# Reading a minibinder's interface with a TonB domain

A tryptophan beside the open edge of a β-sheet marks the site on this target, a TonB C-terminal domain-containing protein from Alphaproteobacteria. All structures here are modeled, so every effect on binding is a prediction rather than a measurement.

Target sequence: MGTAPNGEPLYAAEWYREPEEAMMRAYLSTSRGPGWGLIACRTAPDYRVEDCVALAEYPEGSQINRSVLAAAWEFRVRPPRRGGRLMVGSWVRIRIDYGLGRH

Starting minibinder, 67 residues: DEFILILLFWYDPDGKNPIFSAQYFGWNYKFESPEEVLEYLAETGEGFSPEELEELEEELEEEEEEE

Predicted starting complex, target first:
């Protein structure tokens, strides 16, 4: 959590509604995971995200980001706040790891 | 021991002071604390800068102290 340059408090972005595990597993089931994906999305009105783009994924060619991008329409993110105003249009990054635990 | 981990980051529009939140979301008993998530990310956090990992660590430590 941080403070805006003009001294007003900033509130970090947070999930307005956390994605459901079963939903995420359904989307990820079409990927060649295990692995991870990283996307960036622009926050939109009504807690939605839009204009999502893939930034990176591992393994390359796993198609995890395709699954994450498909799930993005389900995401509900509360935009960061500055001085009580929602900063709609700010970018958030979302990383999804799917895999087996390490030993 | 399958798990799903979801992290949500936000950047200040000016980009000088990244502001983010992290949310752990999984059923894998291997992650019993936020510290274990940080250790996992330190080992496998490709796509994160060292600054982003440090900021995440600070945020998770603040949540732990608040509890």

The binder's first strand extends the target's sheet, with Phe3, Leu5, Leu7 and Phe9 forming backbone hydrogen bonds to target Gly99, Asp97, Arg95 and Arg93. Between them, binder Ile4, Ile6 and Leu8 face a largely nonpolar surface that includes the tryptophan, target Trp15. This design is the first running best.

## Trial 1

What does F3L+Y11L+S21F do to the starting design?

Prediction: It is computed to be strongly unfavorable. Binder Phe3 originally rests against target Gly99, Leu100 and Gly101, binder Tyr11 against target Arg93, and binder Ser21 grazes target Ala12. Losing aromatic surface at both ends of the strand may matter, but the variant cannot be placed reliably, and no mutation can be singled out.

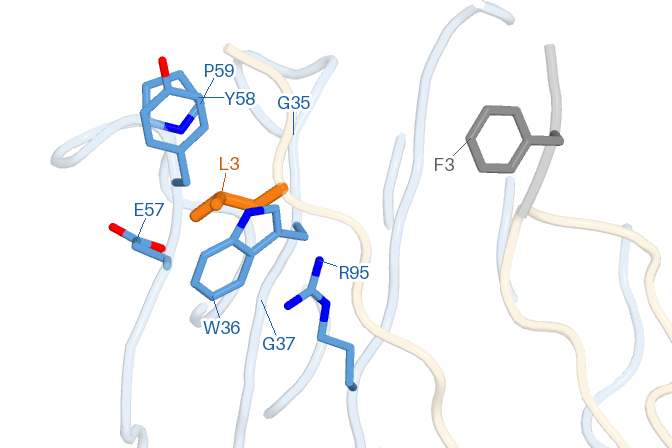
F3L laid onto the earlier pose near target Trp36, Tyr58 and Pro59, with the old side chain gray, the new one orange and target residues blue. The close-ups each come from a single predicted structure, whose polar contacts are dashed; the text goes by what most predictions agree on, which may be fewer bonds.

## Trial 2

How does L8R+E46V fare?

Prediction: The pair is computed to be highly unfavorable. Binder Leu8 nestles among target Trp15, Val77, Val92 and Ile94, while binder Glu46 touches target Trp36. No dependable complex emerges for the variant. Forcing arginine's charge into a nonpolar pocket is a likely cause, though E46V may contribute.

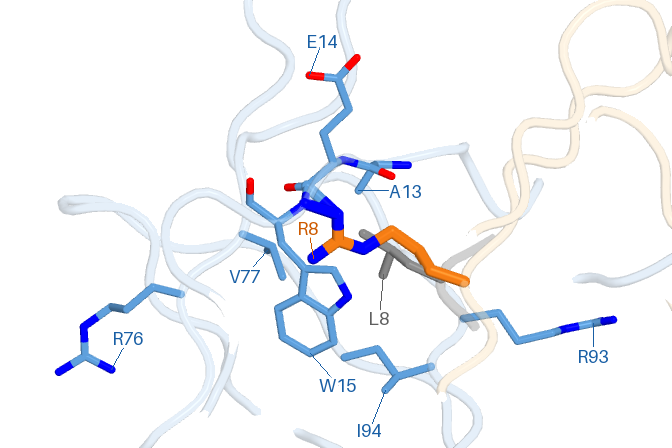
L8R among target Ala13, Trp15, Val77 and Ile94.

## Trial 3

What follows from I6V+N28D+Y40K+F48Y?

Prediction: This set is computed to be unfavorable. Beforehand, binder Ile6 contacts target Trp15, Pro19, Met24 and Ile96, binder Tyr40 hydrogen-bonds to target Asp97, and binder Phe48 leans on target Arg95. Binder Asn28 has no lasting partner. The shorter valine or the lost tyrosine hydroxyl could be responsible, but the new arrangement is uncertain.

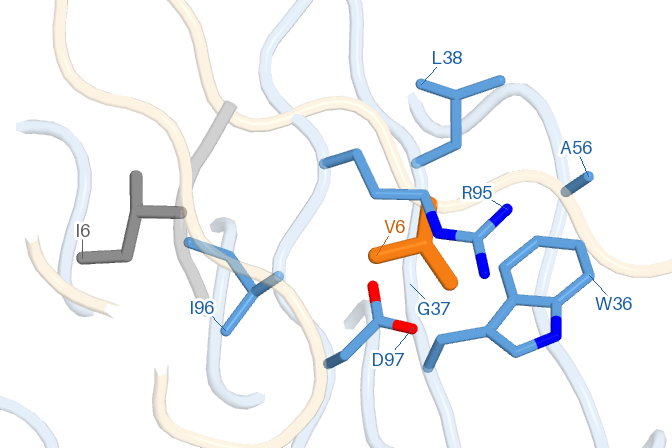
I6V laid onto the earlier pose, with target Trp36, Leu38, Arg95 and Asp97.

## Trial 4

Does W10S+Q23F+F25N+K30Q help or hurt?

Prediction: Together they are computed to be unfavorable. Binder Trp10 covers target Leu10, Ala13 and Pro80. Binder Gln23 and Phe25 meet target Trp15 and Pro19, respectively, and binder Lys30 makes no consistent contact. The variant has no trustworthy placement, so the cause remains open.

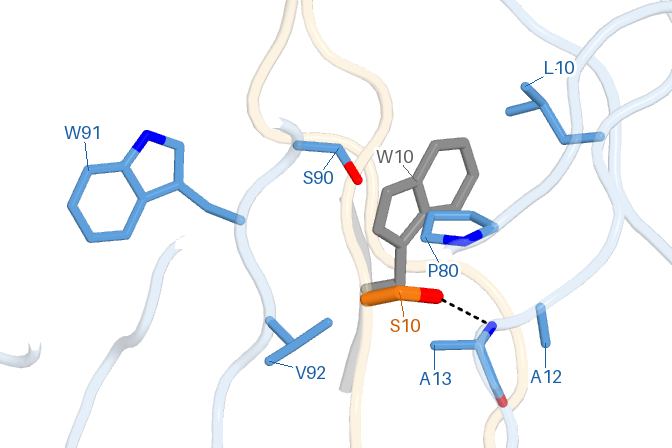
W10S beside target Leu10, Ala13 and Pro80.

## Trial 5

What is the effect of E2H, just before the binder's first strand?

Prediction: E2H is computed to be favorable and becomes the running best. Glutamate forms a salt bridge with target Arg25 and touches Leu100. Histidine instead makes a backbone hydrogen bond with Arg25 and lies against target Tyr98, Gly99 and Leu100, so broader packing may outweigh the lost charge pair. Elsewhere, a salt bridge forms between binder Asp14 and target Arg82, while one between binder Glu43 and target Arg102 disappears.

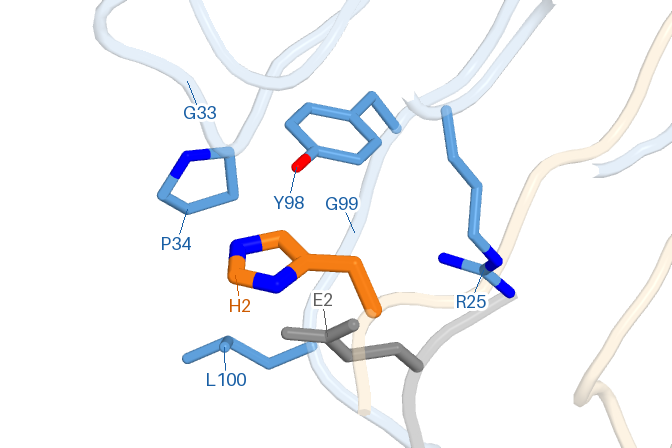
E2H with target Arg25, Tyr98, Gly99 and Leu100.

## Trial 6

With His2 in place, how does L7I+A22V+N28T+F48Y compare?

Prediction: The combination is computed to be favorable, and all four mutations carry forward. The binder shifts, with Ile7 keeping leucine's backbone pairing and packing at target Arg95. Binder Thr28 now touches target His103, and binder Tyr48 hydrogen-bonds to the backbone of target Leu55, where their predecessors only grazed the target. Binder position 22 still has no steady contact. The β-branched residues may suit their strands, but the credit cannot be divided.

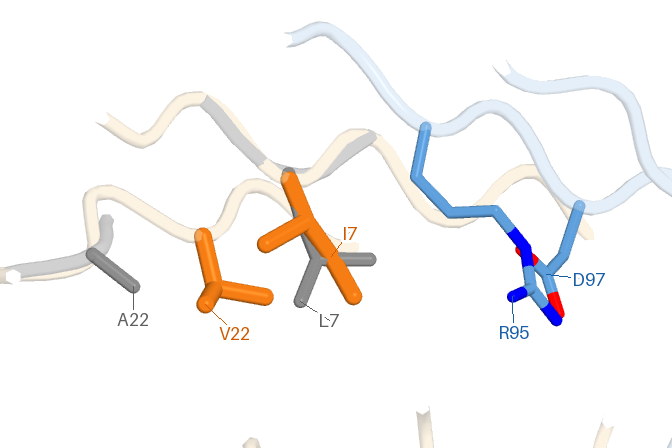
L7I+A22V with target Arg95 and Asp97.

## Trial 7

What happens when E46D shortens an acidic side chain in a binder loop?

Prediction: The change is computed to be roughly neutral, and the running best keeps Glu46. Glutamate forms a salt bridge with target Arg93, whereas aspartate rests on target Trp36. The contacts may offset each other, or neither may contribute much.

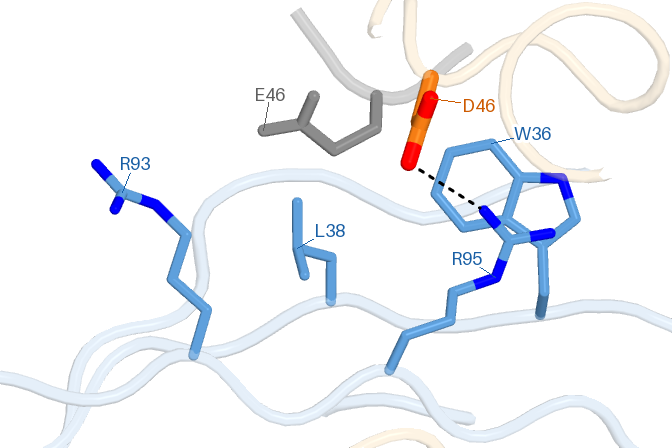
E46D near target Trp36 and Arg93.

## Trial 8

How does the running best respond to L8M+E63A?

Prediction: This pair is computed to be strongly unfavorable. Methionine keeps leucine's contacts with target Glu14, Trp15, Val92 and Ile94 and adds Ala13 and Val77. However, binder Ile7 and Leu41 lose their packing on target Arg95, and binder Gln23 loses its hydrogen bond to target Trp15. The longer side chain may disturb the strand's seating, though E63A, which makes no steady contact, cannot be excluded.

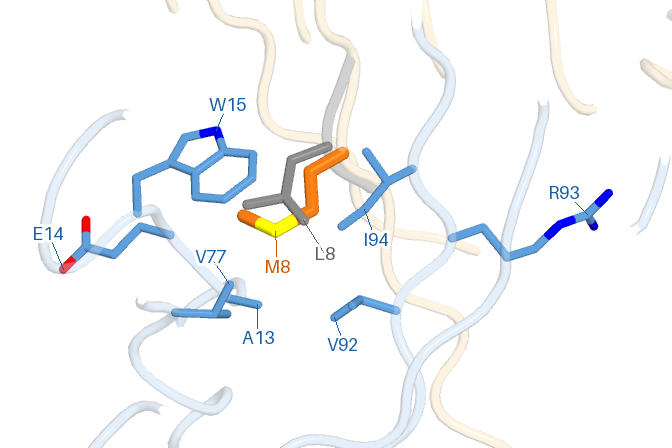
L8M among target Trp15, Val77, Val92 and Ile94.

## Trial 9

What does W10L do at the end of the binder's first strand?

Prediction: Leucine here is computed to be unfavorable. Tryptophan spans target Leu10, Ala12 and Pro80, while leucine reaches Ala13 and Pro80. Binder Gln23 also trades its hydrogen bond to target Trp15 for simple packing. Keeping this position hydrophobic is apparently not enough.

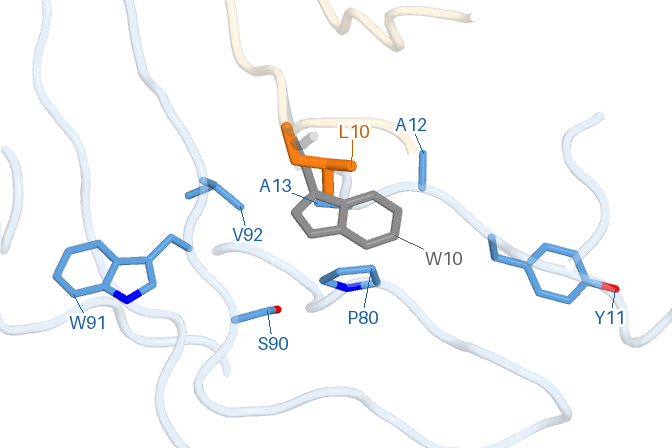
W10L beside target Ala12, Ala13 and Pro80.

## Trial 10

How does I4W fare on the same strand?

Prediction: On its own, I4W is computed to be highly unfavorable. Binder Ile4 fits against target Met24, Arg25 and Leu28 on a helix, and against target Tyr98. With tryptophan, no reliable binding arrangement appears, suggesting that the space between helix and sheet cannot hold so large a ring.

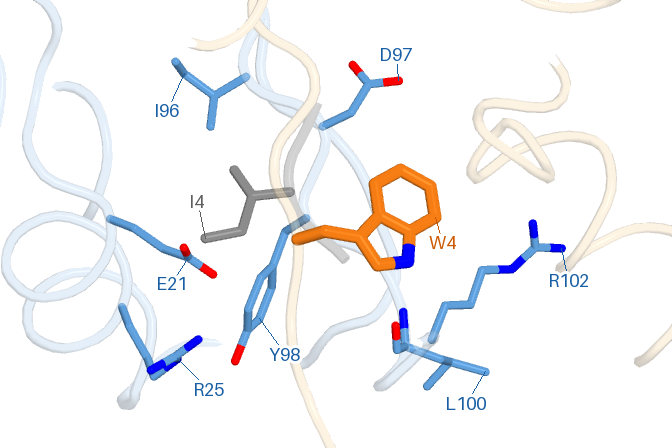
I4W near target Glu21, Arg25 and Tyr98.

## Trial 11

What comes of I6L, which swaps one isomer for another?

Prediction: The swap is computed to be strongly unfavorable. Leucine retains isoleucine's contacts with target Pro19, Met24 and Ile96 but loses Trp15, which also loses its hydrogen bond to binder Gln23. Since size is unchanged, branching probably matters, through either fit or isoleucine's preference for strands.

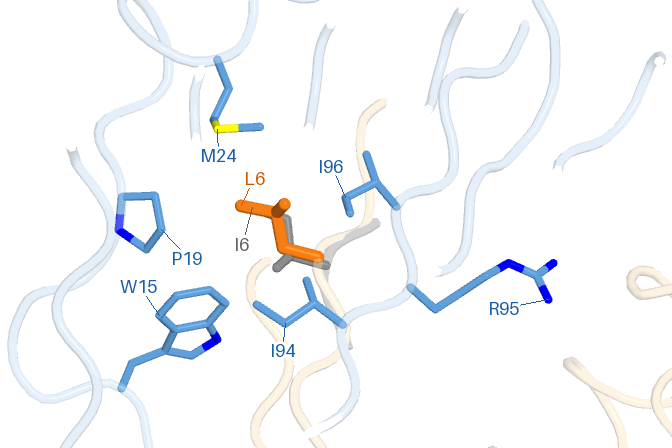
I6L among target Trp15, Pro19, Met24 and Ile96.

## Trial 12

Does Y11K+E59M help or hurt?

Prediction: Computed to be favorable, this pair joins the running best. Binder Lys11 gives up tyrosine's contact with target Arg93. On the binder's second helix, Met59 settles against target Trp36, Leu38 and Arg95, where glutamate had no stable contact. Covering this largely nonpolar patch plausibly helps, although neither mutation is tested alone. The binder also shifts, and its Lys30 forms a salt bridge with target Glu14.

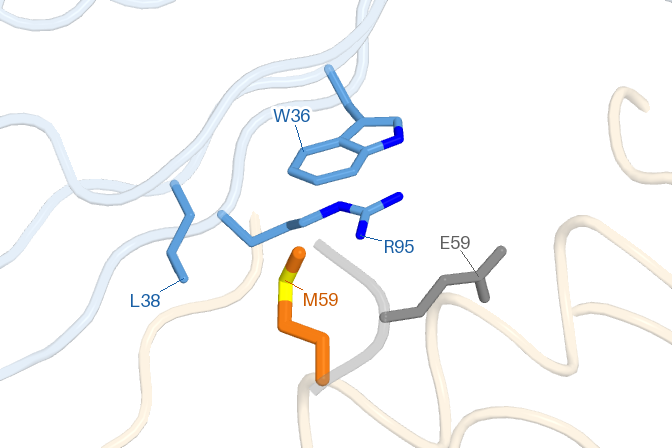
E59M with target Trp36, Leu38 and Arg95, the old binder laid onto the new pose.

## Trial 13

What is the result of W10D+Q23S+F25E?

Prediction: The trio is computed to be favorable and is carried forward. Binder Asp10 touches target Ala13 and Val92, replacing tryptophan's wider spread over Leu10, Ala12, Ala13 and Pro80. Binder Ser23 drops glutamine's hydrogen bond to the backbone of target Pro19, and binder Glu25 only brushes target Glu21. These contacts do not explain the gain, but in this setting position 10 needs no large ring.

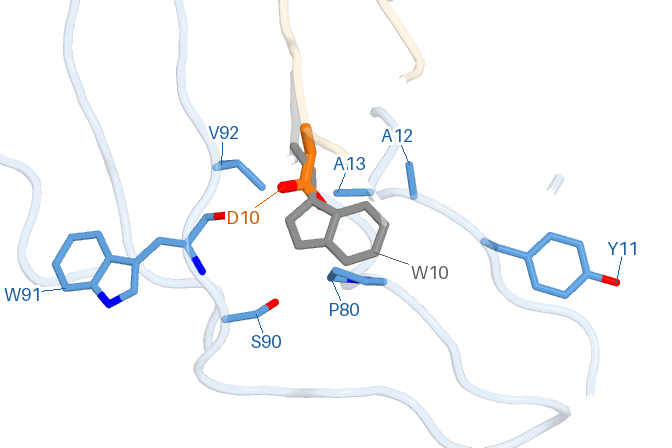
W10D beside target Ala13, Pro80 and Val92.

## Trial 14

Where does H2T+D10Y+D12I+L56N leave the design?

Prediction: These mutations are computed to be strongly unfavorable. All replace interface residues: binder His2 lies on target Pro34 and Tyr98 through Leu100, binder Asp10 on target Ala13 and Val92, binder Asp12 on target Leu10, and binder Leu56 on target Arg95. Several contacts may fail together, but the variant's placement is too uncertain to tell.

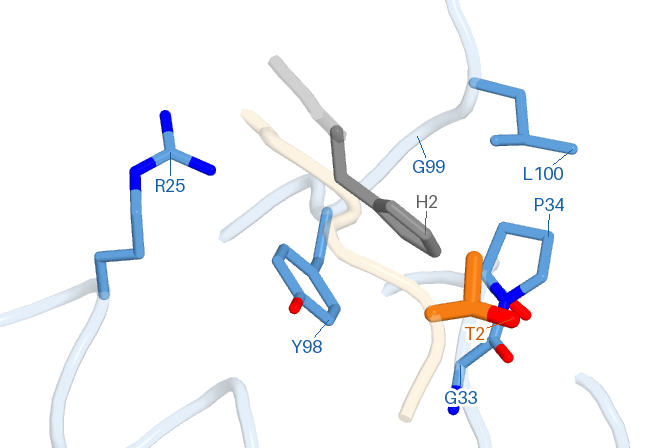
H2T laid onto the earlier pose, with target Arg25, Pro34, Tyr98 and Leu100.

## Trial 15

What does the charge reversal E64R do in the binder's tail?

Prediction: The reversal is computed to be unfavorable. Neither residue touches the target steadily, although binder Lys30 loses its packing against target Glu14. The contacts offer little explanation, and a longer-range electrostatic effect is only a possibility.

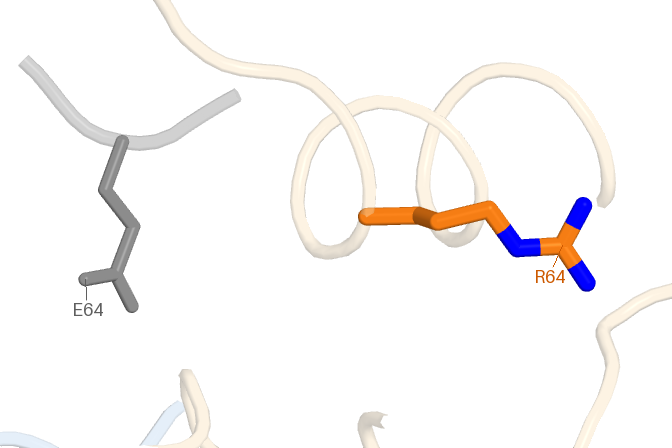
E64R, with the old binder laid onto the new pose and no target residue close enough to draw.

## Trial 16

How does L8M+F9A compare with the running best?

Prediction: It is computed to be highly unfavorable. Binder Leu8 occupies the pocket beside target Trp15, and binder Phe9 lies against target Leu38 and Arg93. The variant finds no convincing pose. Alanine can still pair through its backbone but lacks the ring's packing surface. Methionine at position 8 again accompanies a large setback, though it is never tested alone.

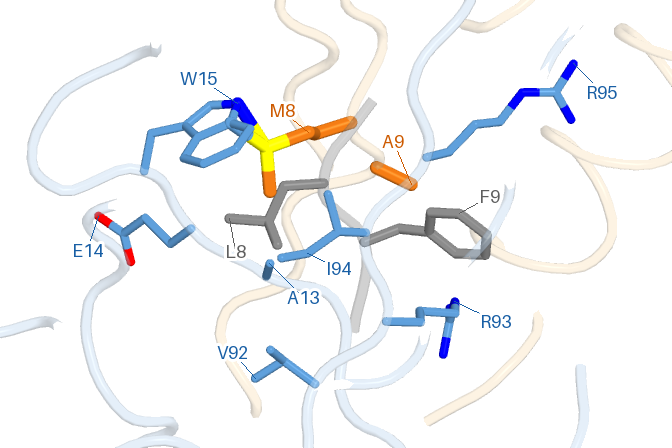
L8M+F9A with target Trp15, Val92, Arg93 and Ile94.

## The overall best

The design from Trial 13 is the overall best, carrying E2H+L7I+W10D+Y11K+A22V+Q23S+F25E+N28T+F48Y+E59M. It is computed to be far more favorable than the start, and its interface is modeled with confidence.

Final sequence: DHFILIILFDKDPDGKNPIFSVSYEGWTYKFESPEEVLEYLAETGEGYSPEELEELEEMLEEEEEEE

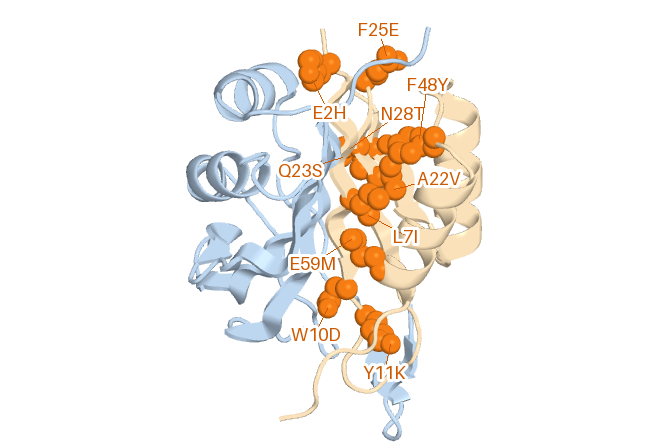
The whole final complex, with the target pale blue, the binder pale orange and side chains that differ from the start as orange spheres.

## What this target wants from a binder

The predictions favor a binder strand paired with the target's edge from Arg93 to Gly99, carrying closely fitted aliphatic side chains: Ile4 against the target's helix, Ile6 by target Pro19 and Ile96, and Leu8 beside target Trp15. Binder Phe3 and Phe9 supply aromatic packing, and histidine is preferred to glutamate at position 2.

Around that strand, the favored design places Met59 on target Trp36 and Leu38, Leu56 on target Arg95, and Tyr48 in a hydrogen bond with target Asp97. Binder Asp14, Lys30 and Glu52 meet opposite charges at target Arg82, Glu14 and Arg102. None of these surrounding contributions is isolated.

The predictions argue against tryptophan at binder position 4, leucine at 6 or 10, and arginine at 64, and less directly against arginine or methionine at 8. Along the paired strand, they favor a matching shape over simply adding hydrophobic bulk.